Client: The target is a LamG-like jellyroll fold domain-containing protein from Paenibacillus sp. YN15. Target sequence: MSSGQPLVLVFLAIKMLQKTAQKSARAASRDMIRFWELPESFLLEVDDLREGGGFSLDLWLKLESLEEGQMIADTTASSGVGLRLCTGPHGTLRLEMSDGRSGSYWDSDAGLLQTGKWHHAAVIVDGGPKLILFVMDGILCDGGEERPFGWGRFNRELRSVTSGAPLRTGTSRGIELAVLRFYNRALRTSEAVGNFQAGKD
The binder is a 73-residue miniprotein. Starting sequence: SLEAEYEEFEKNEKMEDAVLKFVKQAAKNGSYDEEAILGKSGLSDEEKEKVVSFYKRFYEAMKDTPEWELFKQ

This is the structural model for those sequences.
């Protein structure tokens, strides 16, 4: 038996987390900032990630292409500070974030997105445990076939990703957004599942 | 194994619900109310023993992992 005991326990934990999220699913309406297609951009504020701050992006999107590098939502300033949701390699979503000197990124599981189909995505960033995780179409990413787990630990030195630059979206580039929500905290996985169950409206 | 035991719980919704309540309360609150969870469960004494035994071993295996933080959600 290899070192698979920790991995087997991790898979069990993920299954239990998904079950808990399904049983407790409840859409997140508090602290919600809801926007899409805004003519004037919001300035996204994120509490200091090193001190336990967090945020979440929660959206419904439809993509005509899964080519890497398509910008979906971006607050990055010329200084390099900010957060960005884009398409990643292998048909994933990628969250990137930087405080100008340090950065981190993580991807959703491969194989979950289909072109021409509406998907719900939530990316949750929690500065307490330093985790980035994705909930895709109501399912917590578990790493799929390519990775041992579906969440990433981000750089412990990462602090403020509040750029002061307005949010930009890529809705005119073969990307459709029905809903884009920003939360100034880490959503619970049950909230992400609940948002999915509530639908695009 | 813990995985095999949990597969049994998946076939018995009442046992699964009880285990998940133990884990969620412990992660979120640092404590849990065993009598409240088990008294409302509809489980037999044998089933209650299995759930408590599983939870305690799962907790000891997970309490210092980053995955444990996810259960606070």
């Amino acid at each position: 038996m290899s070192s698979g005991q920790p991995l087997v326990l991790v898979f069990l934990a993920i299954k239990m987390l998904q079950k808990t999220a399904q049983k407790s699913a409840r859409a997140a309406s508090r602290d919600m900032i809801r926007f899409w297609e805004l003519p004037e951009s919001f300035l996204l504020e994120v509490d200091d990630l090193r001190e336990g701050g967090g945020f979440s992006l929660d959206l419904w999107l439809k993509l005509e292409s899964l080519e890497e590098g398509q910008m979906i939502a971006d607050t990055t300033a010329s200084s390099g500070v900010g957060l960005r949701l884009c398409t990643g390699p292998h048909g994933t979503l990628r969250l990137e974030m930087s405080d100008g000197r340090s950065g981190s990124y993580w991807d959703s599981d491969a194989g979950l997105l289909q072109t021409g189909k509406w998907h719900h995505a939530a990316v949750i960033v929690d500065g307490g445990p330093k985790l980035i995780l994705f909930v895709m179409d109501g399912i917590l990413c578990d790493g799929g076939e390519e990775r041992p787990f579906g969440w990433g630990r981000f750089n412990r030195e990462l602090r403020s990703v509040t750029s002061g630059a307005p949010l930009r979206t890529g809705t005119s580039r073969g990307i459709e957004l029905a809903v884009l929500r920003f939360y100034n905290r880490a959503l619970r996985t049950s909230e992400a599942v609940g948002n999915f169950q509530a639908g695009k409206d | 194994s813990l995985e095999a035991e949990y597969e049994e719980f998946e076939k018995n919704e009442k046992m699964e619900d009880a285990v998940l309540k133990f884990v969620k309360q412990a992660a979120k609150n640092g404590s849990y109310d065993e009598e409240a969870i088990l008294g409302k469960s509809g489980l037999s004494d044998e089933e209650k023993e299995k759930v408590v035994s599983f939870y305690k071993r799962f907790y000891e295996a997970m309490k210092d992992t980053p995955e444990w933080e996810l259960f606070k959600q």
Structures and outcomes alike are computed, not measured: models generate each interface, and a score of that interface predicts the effect on binding.

Client: Start with a double replacement, tyrosine 6 to isoleucine and leucine 70 to tryptophan. Is this variant predicted to bind the target less well than the parent, the best design so far?

Consultant: Yes, less well, so the starting design stays the parent. Its Tyr6, on helix 1, packs against the target's Leu12, Lys15 and Met16. Its Leu70, on helix 5, sits against the target's Leu17, Leu131 and Leu133. The variant's pose is too uncertain to show new contacts. Tryptophan may be too bulky for the site around Leu70, but the two changes can't be separated.

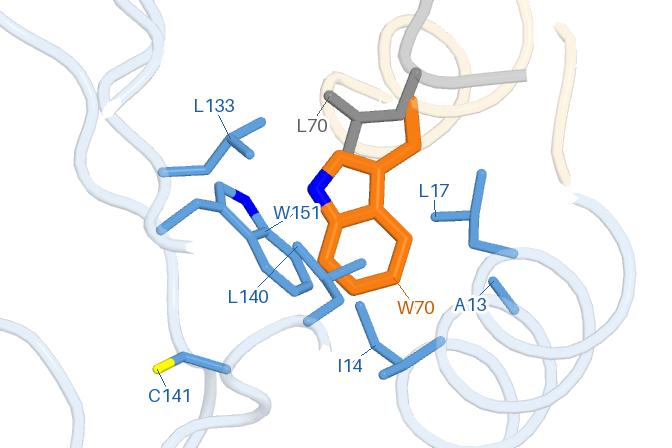
Leucine 70 to tryptophan, laid onto the earlier design's pose: old side chain gray, new one orange, and target residues including Leu17, Leu133 and Trp151 blue. Each close-up shows one of several predicted models, with close polar atoms joined by dashes; the text follows the consensus of the predictions, so the two can differ.

Client: Now tyrosine 6 to methionine alone. Does the binder attach to the target better than before?

Consultant: No, it is predicted to attach less well, and the parent is unchanged. Tyr6 lies along the target's Leu12, Lys15 and Met16. Methionine is also greasy, but it has no aromatic ring, and that loss probably matters here. The modelled pose isn't reliable enough to say which contacts survive.

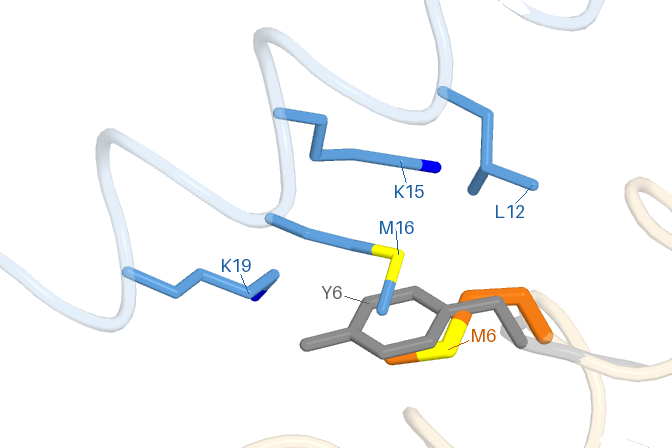
Tyrosine 6 to methionine, with the target's Leu12, Lys15, Met16 and Lys19.

Client: Does phenylalanine 71 to lysine weaken the interaction between the binder and the target?

Consultant: Yes, the predicted interaction weakens, and the parent stays. Phe71, on helix 5, packs against the target's Ala13, Met16 and Leu17. Lysine would bring a positive charge to that greasy surface, which is a likely reason for the loss, though the variant's own pose is unclear.

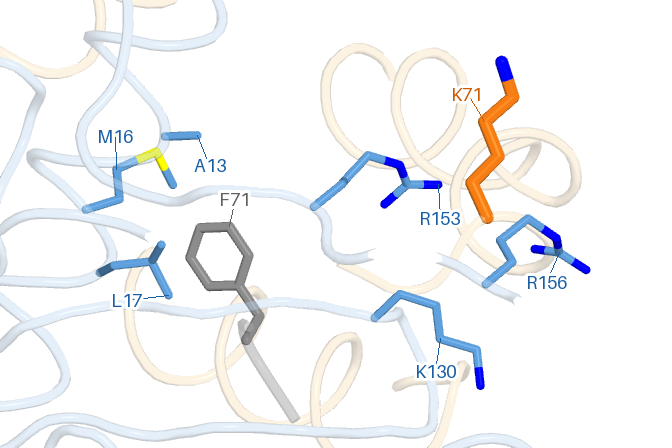
Phenylalanine 71 to lysine, laid onto the earlier design's pose, with the target's Ala13, Met16 and Leu17 among the residues drawn.

Client: Take phenylalanine 54 to isoleucine together with methionine 62 to glutamine, both on helix 4. Does this variant hold on to the target more tightly?

Consultant: Seemingly not; its predicted grip loosens, and the parent is kept. Phe54 rests on the target's Leu12 and Met16, and Met62 on the target's Leu9. The variant gives no dependable pose. One replacement trims a greasy side chain and the other makes one polar, so either could cost binding, and this variant can't say which does.

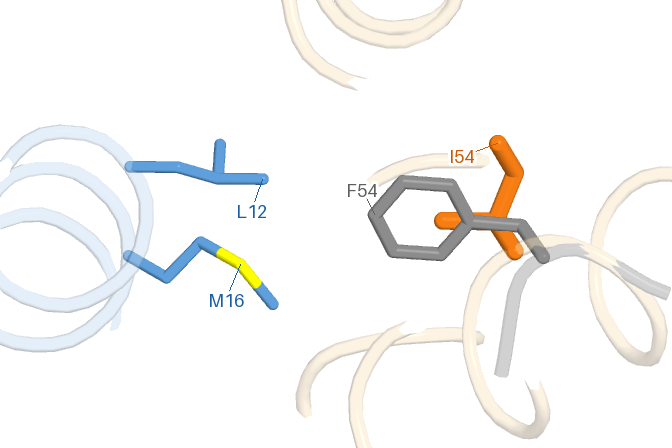
Phenylalanine 54 to isoleucine, with the target's Leu12 and Met16.

Client: On helix 3, alanine 36 becomes glutamate and lysine 40 becomes aspartate. Would that variant bind less well than the parent?

Consultant: No, it is predicted to bind about as well, and it isn't carried forward. Neither position has a lasting contact with the target, before or after. That probably explains why even a change of charge makes so little difference.

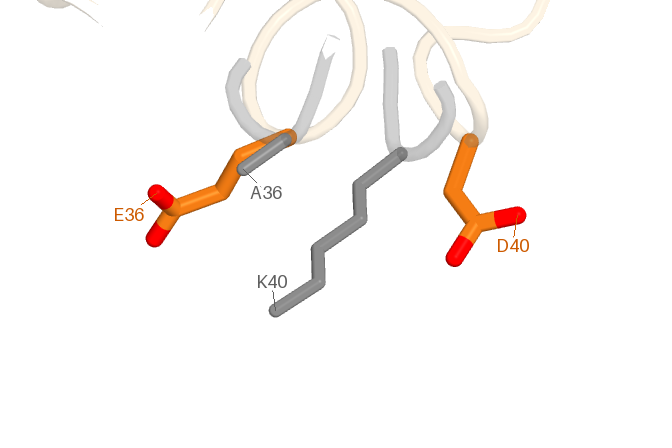
Alanine 36 to glutamate and lysine 40 to aspartate, with no target residue close enough to be drawn.

Client: Next, tyrosine 6 to phenylalanine with glutamine 73 to methionine, at the binder's last residue. Does the binder attach better than before?

Consultant: Yes, it is predicted to attach better, and this variant becomes the parent. Phe6 keeps Tyr6's contacts with the target's Leu12, Lys15 and Met16 and adds Lys19. Gln73 packs on the target's Arg188 and hydrogen-bonds around Leu187, Arg188 and Thr189; Met73 instead packs on the target's Ile124 and keeps a backbone-to-backbone hydrogen bond with Thr189. Trading polar contacts for greasy ones may help, but the two replacements share the credit.

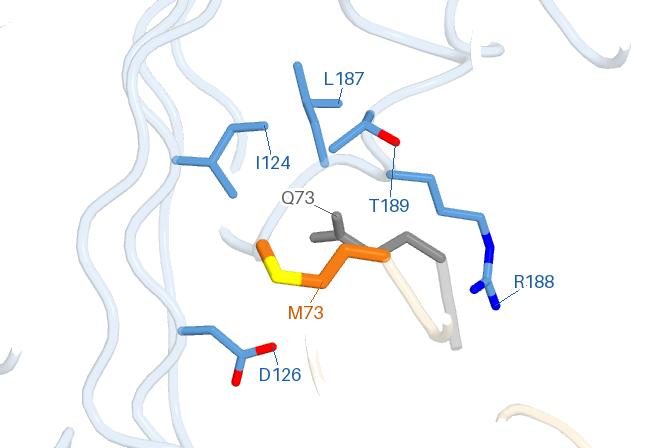
Glutamine 73 to methionine, with the target's Ile124, Asp126, Leu187, Arg188 and Thr189.

Client: Does glutamate 10 to valine weaken the interaction?

Consultant: Yes, the predicted interaction weakens, and the parent remains. Glu10, on helix 1, forms salt bridges with the target's Lys15 and Lys19. Valine still packs on Lys19 but has no charge to offer. The binder's Glu7 picks up a salt bridge with Lys15, which apparently doesn't make up for the loss.

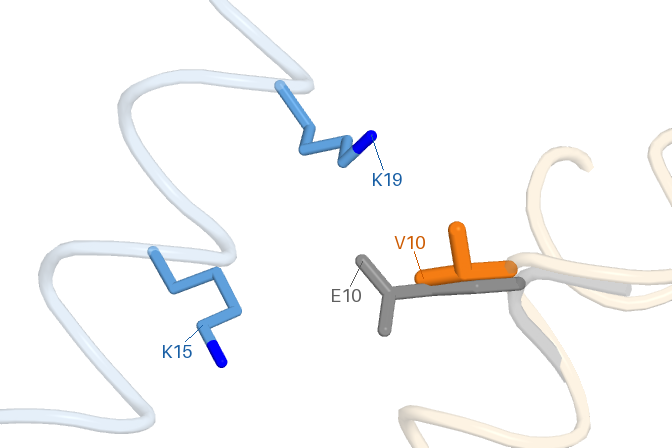
Glutamate 10 to valine, with the target's Lys15 and Lys19.

Client: Back to position 70, with leucine to valine this time. Does the variant hold on more tightly?

Consultant: Seemingly yes; the predicted grip improves, and Val70 joins the parent. Leu70 touches the target's Leu17, Leu131 and Trp151, while Val70 keeps only Leu17 and Trp151. Nearby, the binder's Val23 gains the target's Met16 and Glu67 loses Val10. The contacts alone don't explain the gain. A smaller side chain may simply fit this site better.

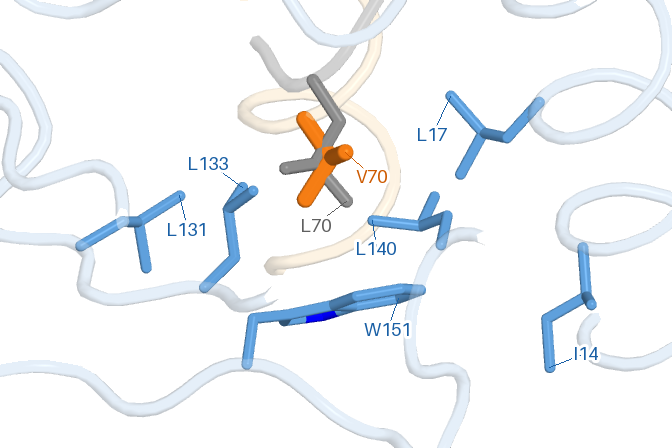
Leucine 70 to valine, with the target's Leu17, Leu131 and Trp151 among the residues drawn.

Client: Glutamate 3 becomes tyrosine and proline 66 becomes valine. Would this variant bind less well than the parent?

Consultant: No, it is predicted to bind better, and it becomes the new parent. Glu3, on helix 1, packs only on the target's Val8. Tyr3 also covers Phe11, Leu12 and Lys15, with a hydrogen bond to Lys15. On helix 5, Pro66 has only marginal contact with the target, whereas Val66 packs on Trp151. The broader greasy contact probably helps, but this variant doesn't divide the gain between the two positions.

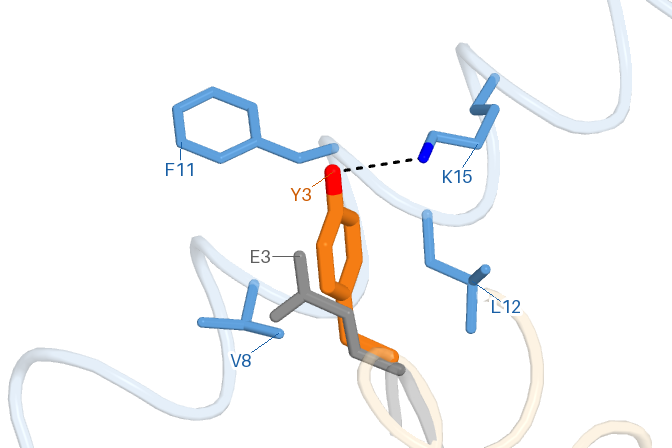
Glutamate 3 to tyrosine, with the target's Val8, Phe11, Leu12 and Lys15.

Client: Try leucine 2 to valine with glutamate 10 to asparagine. Does the binder attach better than before?

Consultant: No, it is predicted to attach far less well, and the parent stands. Leu2 packs on the target's Leu9, while Glu10 pairs with the target's Lys15 and Lys19. Asparagine is polar but uncharged, so it can't replace those salt bridges, which may be part of the loss. The share due to Leu2 is unknown, and the variant's pose is unreliable.

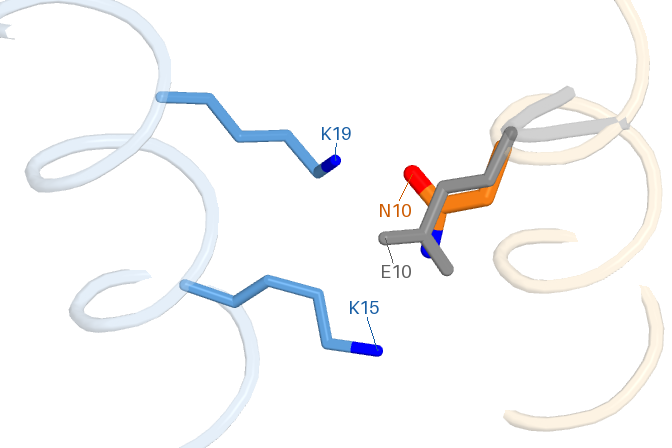
Glutamate 10 to asparagine, laid onto the earlier design's pose, with the target's Lys15 and Lys19.

Client: Does tyrosine 3 to valine, with valine 19 to isoleucine on helix 2, weaken the interaction?

Consultant: Yes, the predicted interaction weakens, and the parent is kept. Val3 still reaches the target's Val8 and Leu12 but loses Phe11 and Lys15, including the hydrogen bond to Lys15. Position 19 has no steady target contact either way. The smaller side chain at position 3 is therefore the likelier cause, though not a proven one.

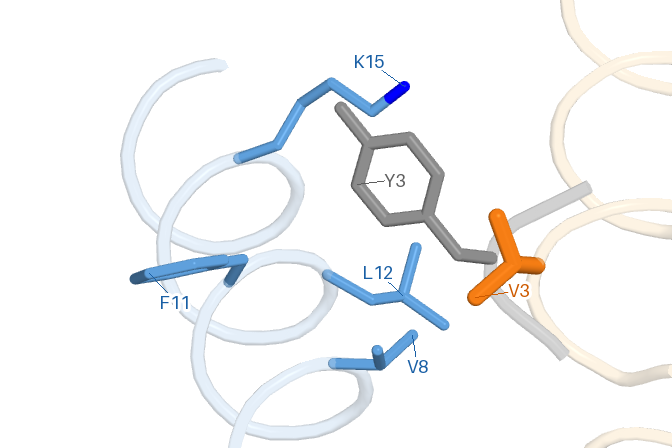
Tyrosine 3 to valine, with the target's Val8, Phe11, Leu12 and Lys15.

Client: What about glutamate 16 to glycine, on helix 2? Does it hold on more tightly?

Consultant: Seemingly not; its predicted grip loosens greatly, and the parent doesn't change. Glu16 packs on the target's Lys19 and Lys23 and forms salt bridges with both. Glycine has no side chain to do either. The binder's Tyr3 and Glu10 also lose their bonds to the target's Lys15, and a few new contacts elsewhere don't appear to compensate.

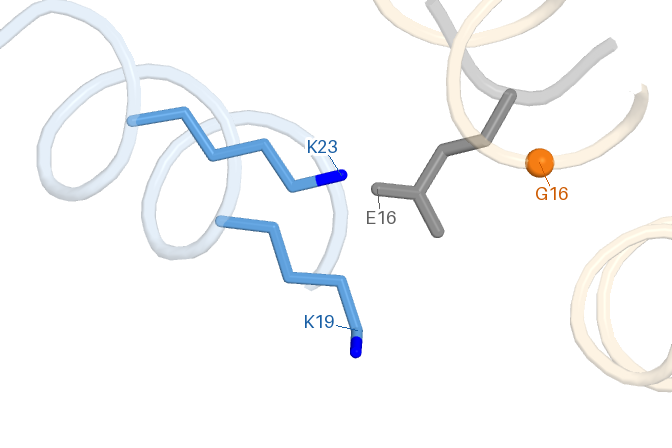
Glutamate 16 to glycine, with the target's Lys19 and Lys23.

Client: Tyrosine 3 and glutamate 10 both become tryptophan. Would that variant bind less well than the parent?

Consultant: Yes, far less well by prediction, so the parent stays. Tyr3 covers the target's Val8, Phe11, Leu12 and Lys15, and Glu10 bridges to Lys15 and Lys19. Tryptophan at position 10 gives up the negative charge, a plausible part of the loss. Whether tryptophan alone would suit position 3 remains open, as no trustworthy pose emerges.

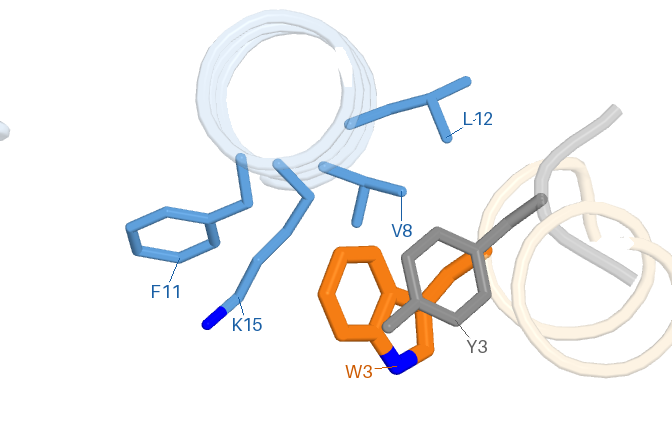
Tyrosine 3 to tryptophan, with the target's Val8, Phe11, Leu12 and Lys15.

Client: Now tyrosine 3 to aspartate with glutamate 16 to lysine. Does the binder attach better?

Consultant: No, the prediction is much weaker attachment, and the parent is retained. Tyr3 sits largely among greasy target residues, and Glu16 pairs with the target's Lys19 and Lys23. Lysine at 16 would set positive charge against positive charge, which probably hurts. The aspartate may hurt too, and the uncertain pose doesn't settle the balance.

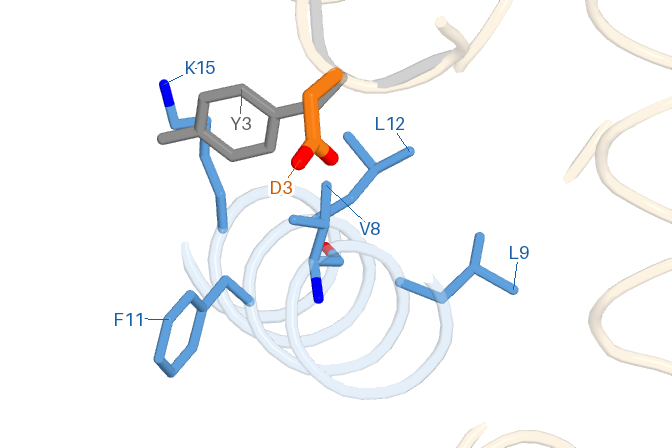
Tyrosine 3 to aspartate, laid onto the earlier design's pose, with the target's Val8, Phe11, Leu12 and Lys15 among the residues drawn.

Client: Does leucine 2 to phenylalanine, together with phenylalanine 6 to leucine, weaken the interaction?

Consultant: Yes, the predicted interaction weakens severely, and the parent holds its place. Leu2 packs on the target's Leu9, and Phe6 on the target's Leu12, Lys15, Met16 and Lys19. Losing the aromatic ring at position 6 may contribute, as it may with methionine there. The effect of the larger residue at position 2 can't be isolated, and the new contacts can't be read with confidence.

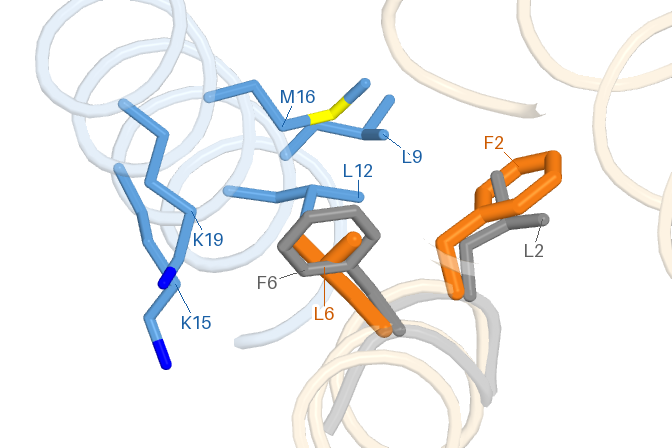
Leucine 2 to phenylalanine and phenylalanine 6 to leucine, laid onto the earlier design's pose, with the target's Leu9, Leu12, Lys15, Met16 and Lys19.

Client: At the last residue, methionine 73 becomes phenylalanine. Does the variant hold on more tightly?

Consultant: Seemingly not; the predicted grip is far looser, and Met73 stays in the parent. In the parent, Met73 packs on the target's Ile124, Asp126, Pro129, Leu131 and Leu133 and shares a backbone-to-backbone hydrogen bond with Thr189. Phe73 loses all of these and packs on the target's Leu17 and Thr20 instead. The bulkier ring probably doesn't fit where methionine does.

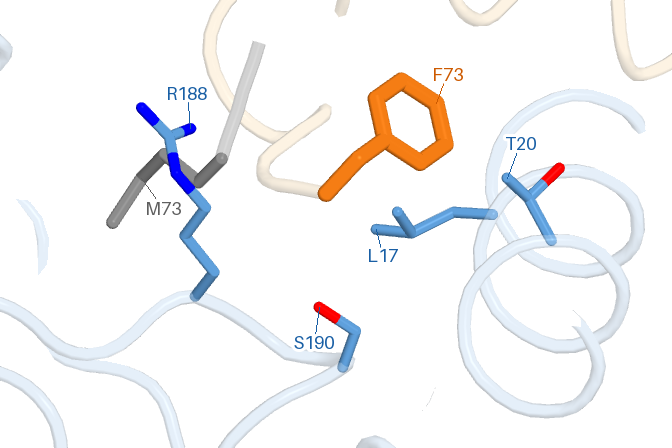
Methionine 73 to phenylalanine, with the old binder laid onto the new pose and the target's Leu17, Thr20, Arg188 and Ser190.

Client: Lysine 24 becomes tyrosine and phenylalanine 54 becomes glutamine. Would this variant bind less well than the parent?

Consultant: Yes, far less well by prediction, and the parent is unchanged. Lys24, on helix 2, has no steady target contact in the parent, while Phe54 packs on the target's Leu12. Putting a polar side chain against that leucine is a likely cost, but the new tyrosine could also do harm. The modelled pose is too doubtful to decide.

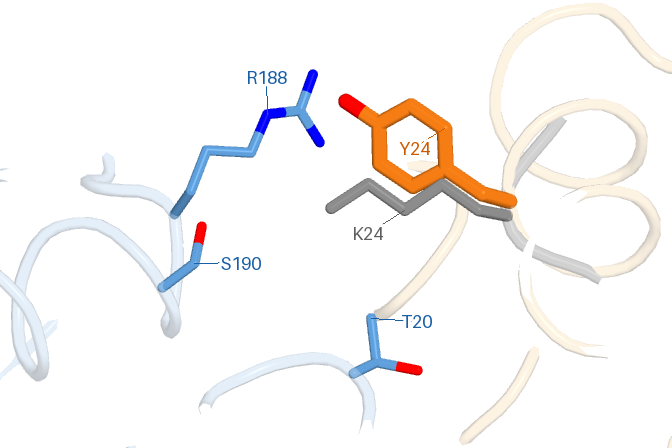
Lysine 24 to tyrosine, laid onto the earlier design's pose, with the target's Thr20, Arg188 and Ser190.

Client: Consider valine 66 back to proline, leaving everything else in the parent alone. Does the binder attach better than before?

Consultant: No, it is predicted to attach far less well, and Val66 stays. Val66 packs on the target's Trp151, while Pro66 only grazes Trp151 and Arg153. The binder's Phe58 gains contact with the target's Leu9. These contact changes look small for so large a drop. Proline's restricted backbone may play a part, but the contacts don't show it.

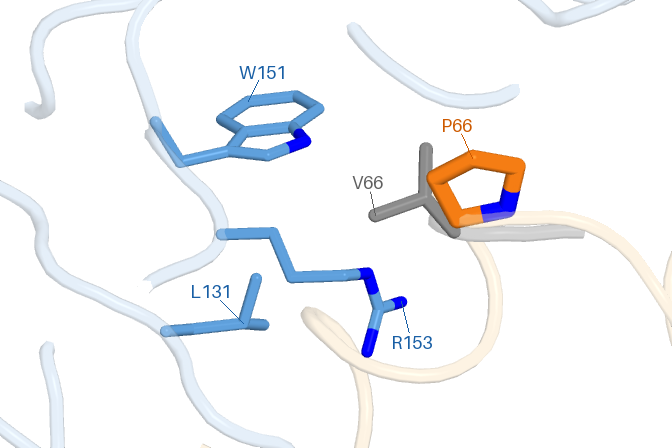
Valine 66 to proline, with the target's Leu131, Trp151 and Arg153.

Client: Which design is best overall?

Consultant: The one that takes in tyrosine 3 and valine 66, on top of phenylalanine 6, methionine 73 and valine 70. It is predicted to bind far better than the starting design. Final sequence: SLYAEFEEFEKNEKMEDAVLKFVKQAAKNGSYDEEAILGKSGLSDEEKEKVVSFYKRFYEAMKDTVEWEVFKM

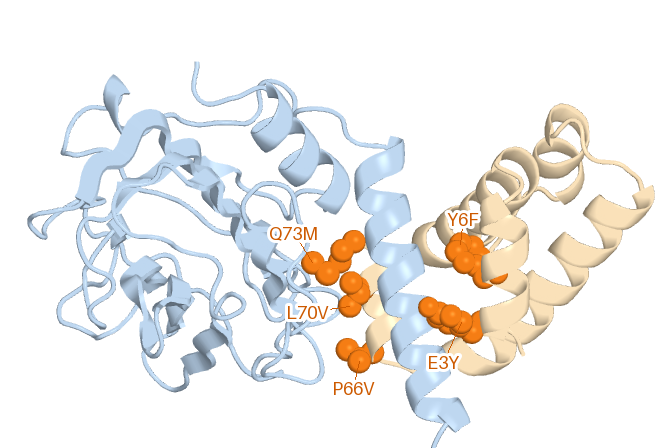
The whole final complex, target pale blue and binder pale orange, with the side chains that differ from the start as orange spheres.

Client: So what does this target want from a binder?

Consultant: The predictions favor greasy contact flanked by negative charge. On helix 1, position 6 favors an aromatic side chain against the target's Leu12, Lys15 and Met16; methionine alone does worse there, while phenylalanine's edge over tyrosine is unproven. Position 3 seems to suit tyrosine, although every replacement there comes with a second one.

Positions 10 and 16 favor glutamate, facing the target's Lys15, Lys19 and Lys23. Valine at 10 and glycine at 16 each do worse alone, so avoid dropping the charge; reversing it at 16 also looks unwise, though that was tried only in a pair.

On helix 5, position 71 favors phenylalanine over lysine, position 70 favors valine over leucine, and position 66 favors valine over proline. At position 73, methionine is favored clearly over phenylalanine, and less certainly over glutamine. Phenylalanine at 54 and leucine at 2 are worth keeping, but the evidence comes only from paired changes. Positions 36 and 40 don't touch the target and appear tolerant, so they offer little to gain.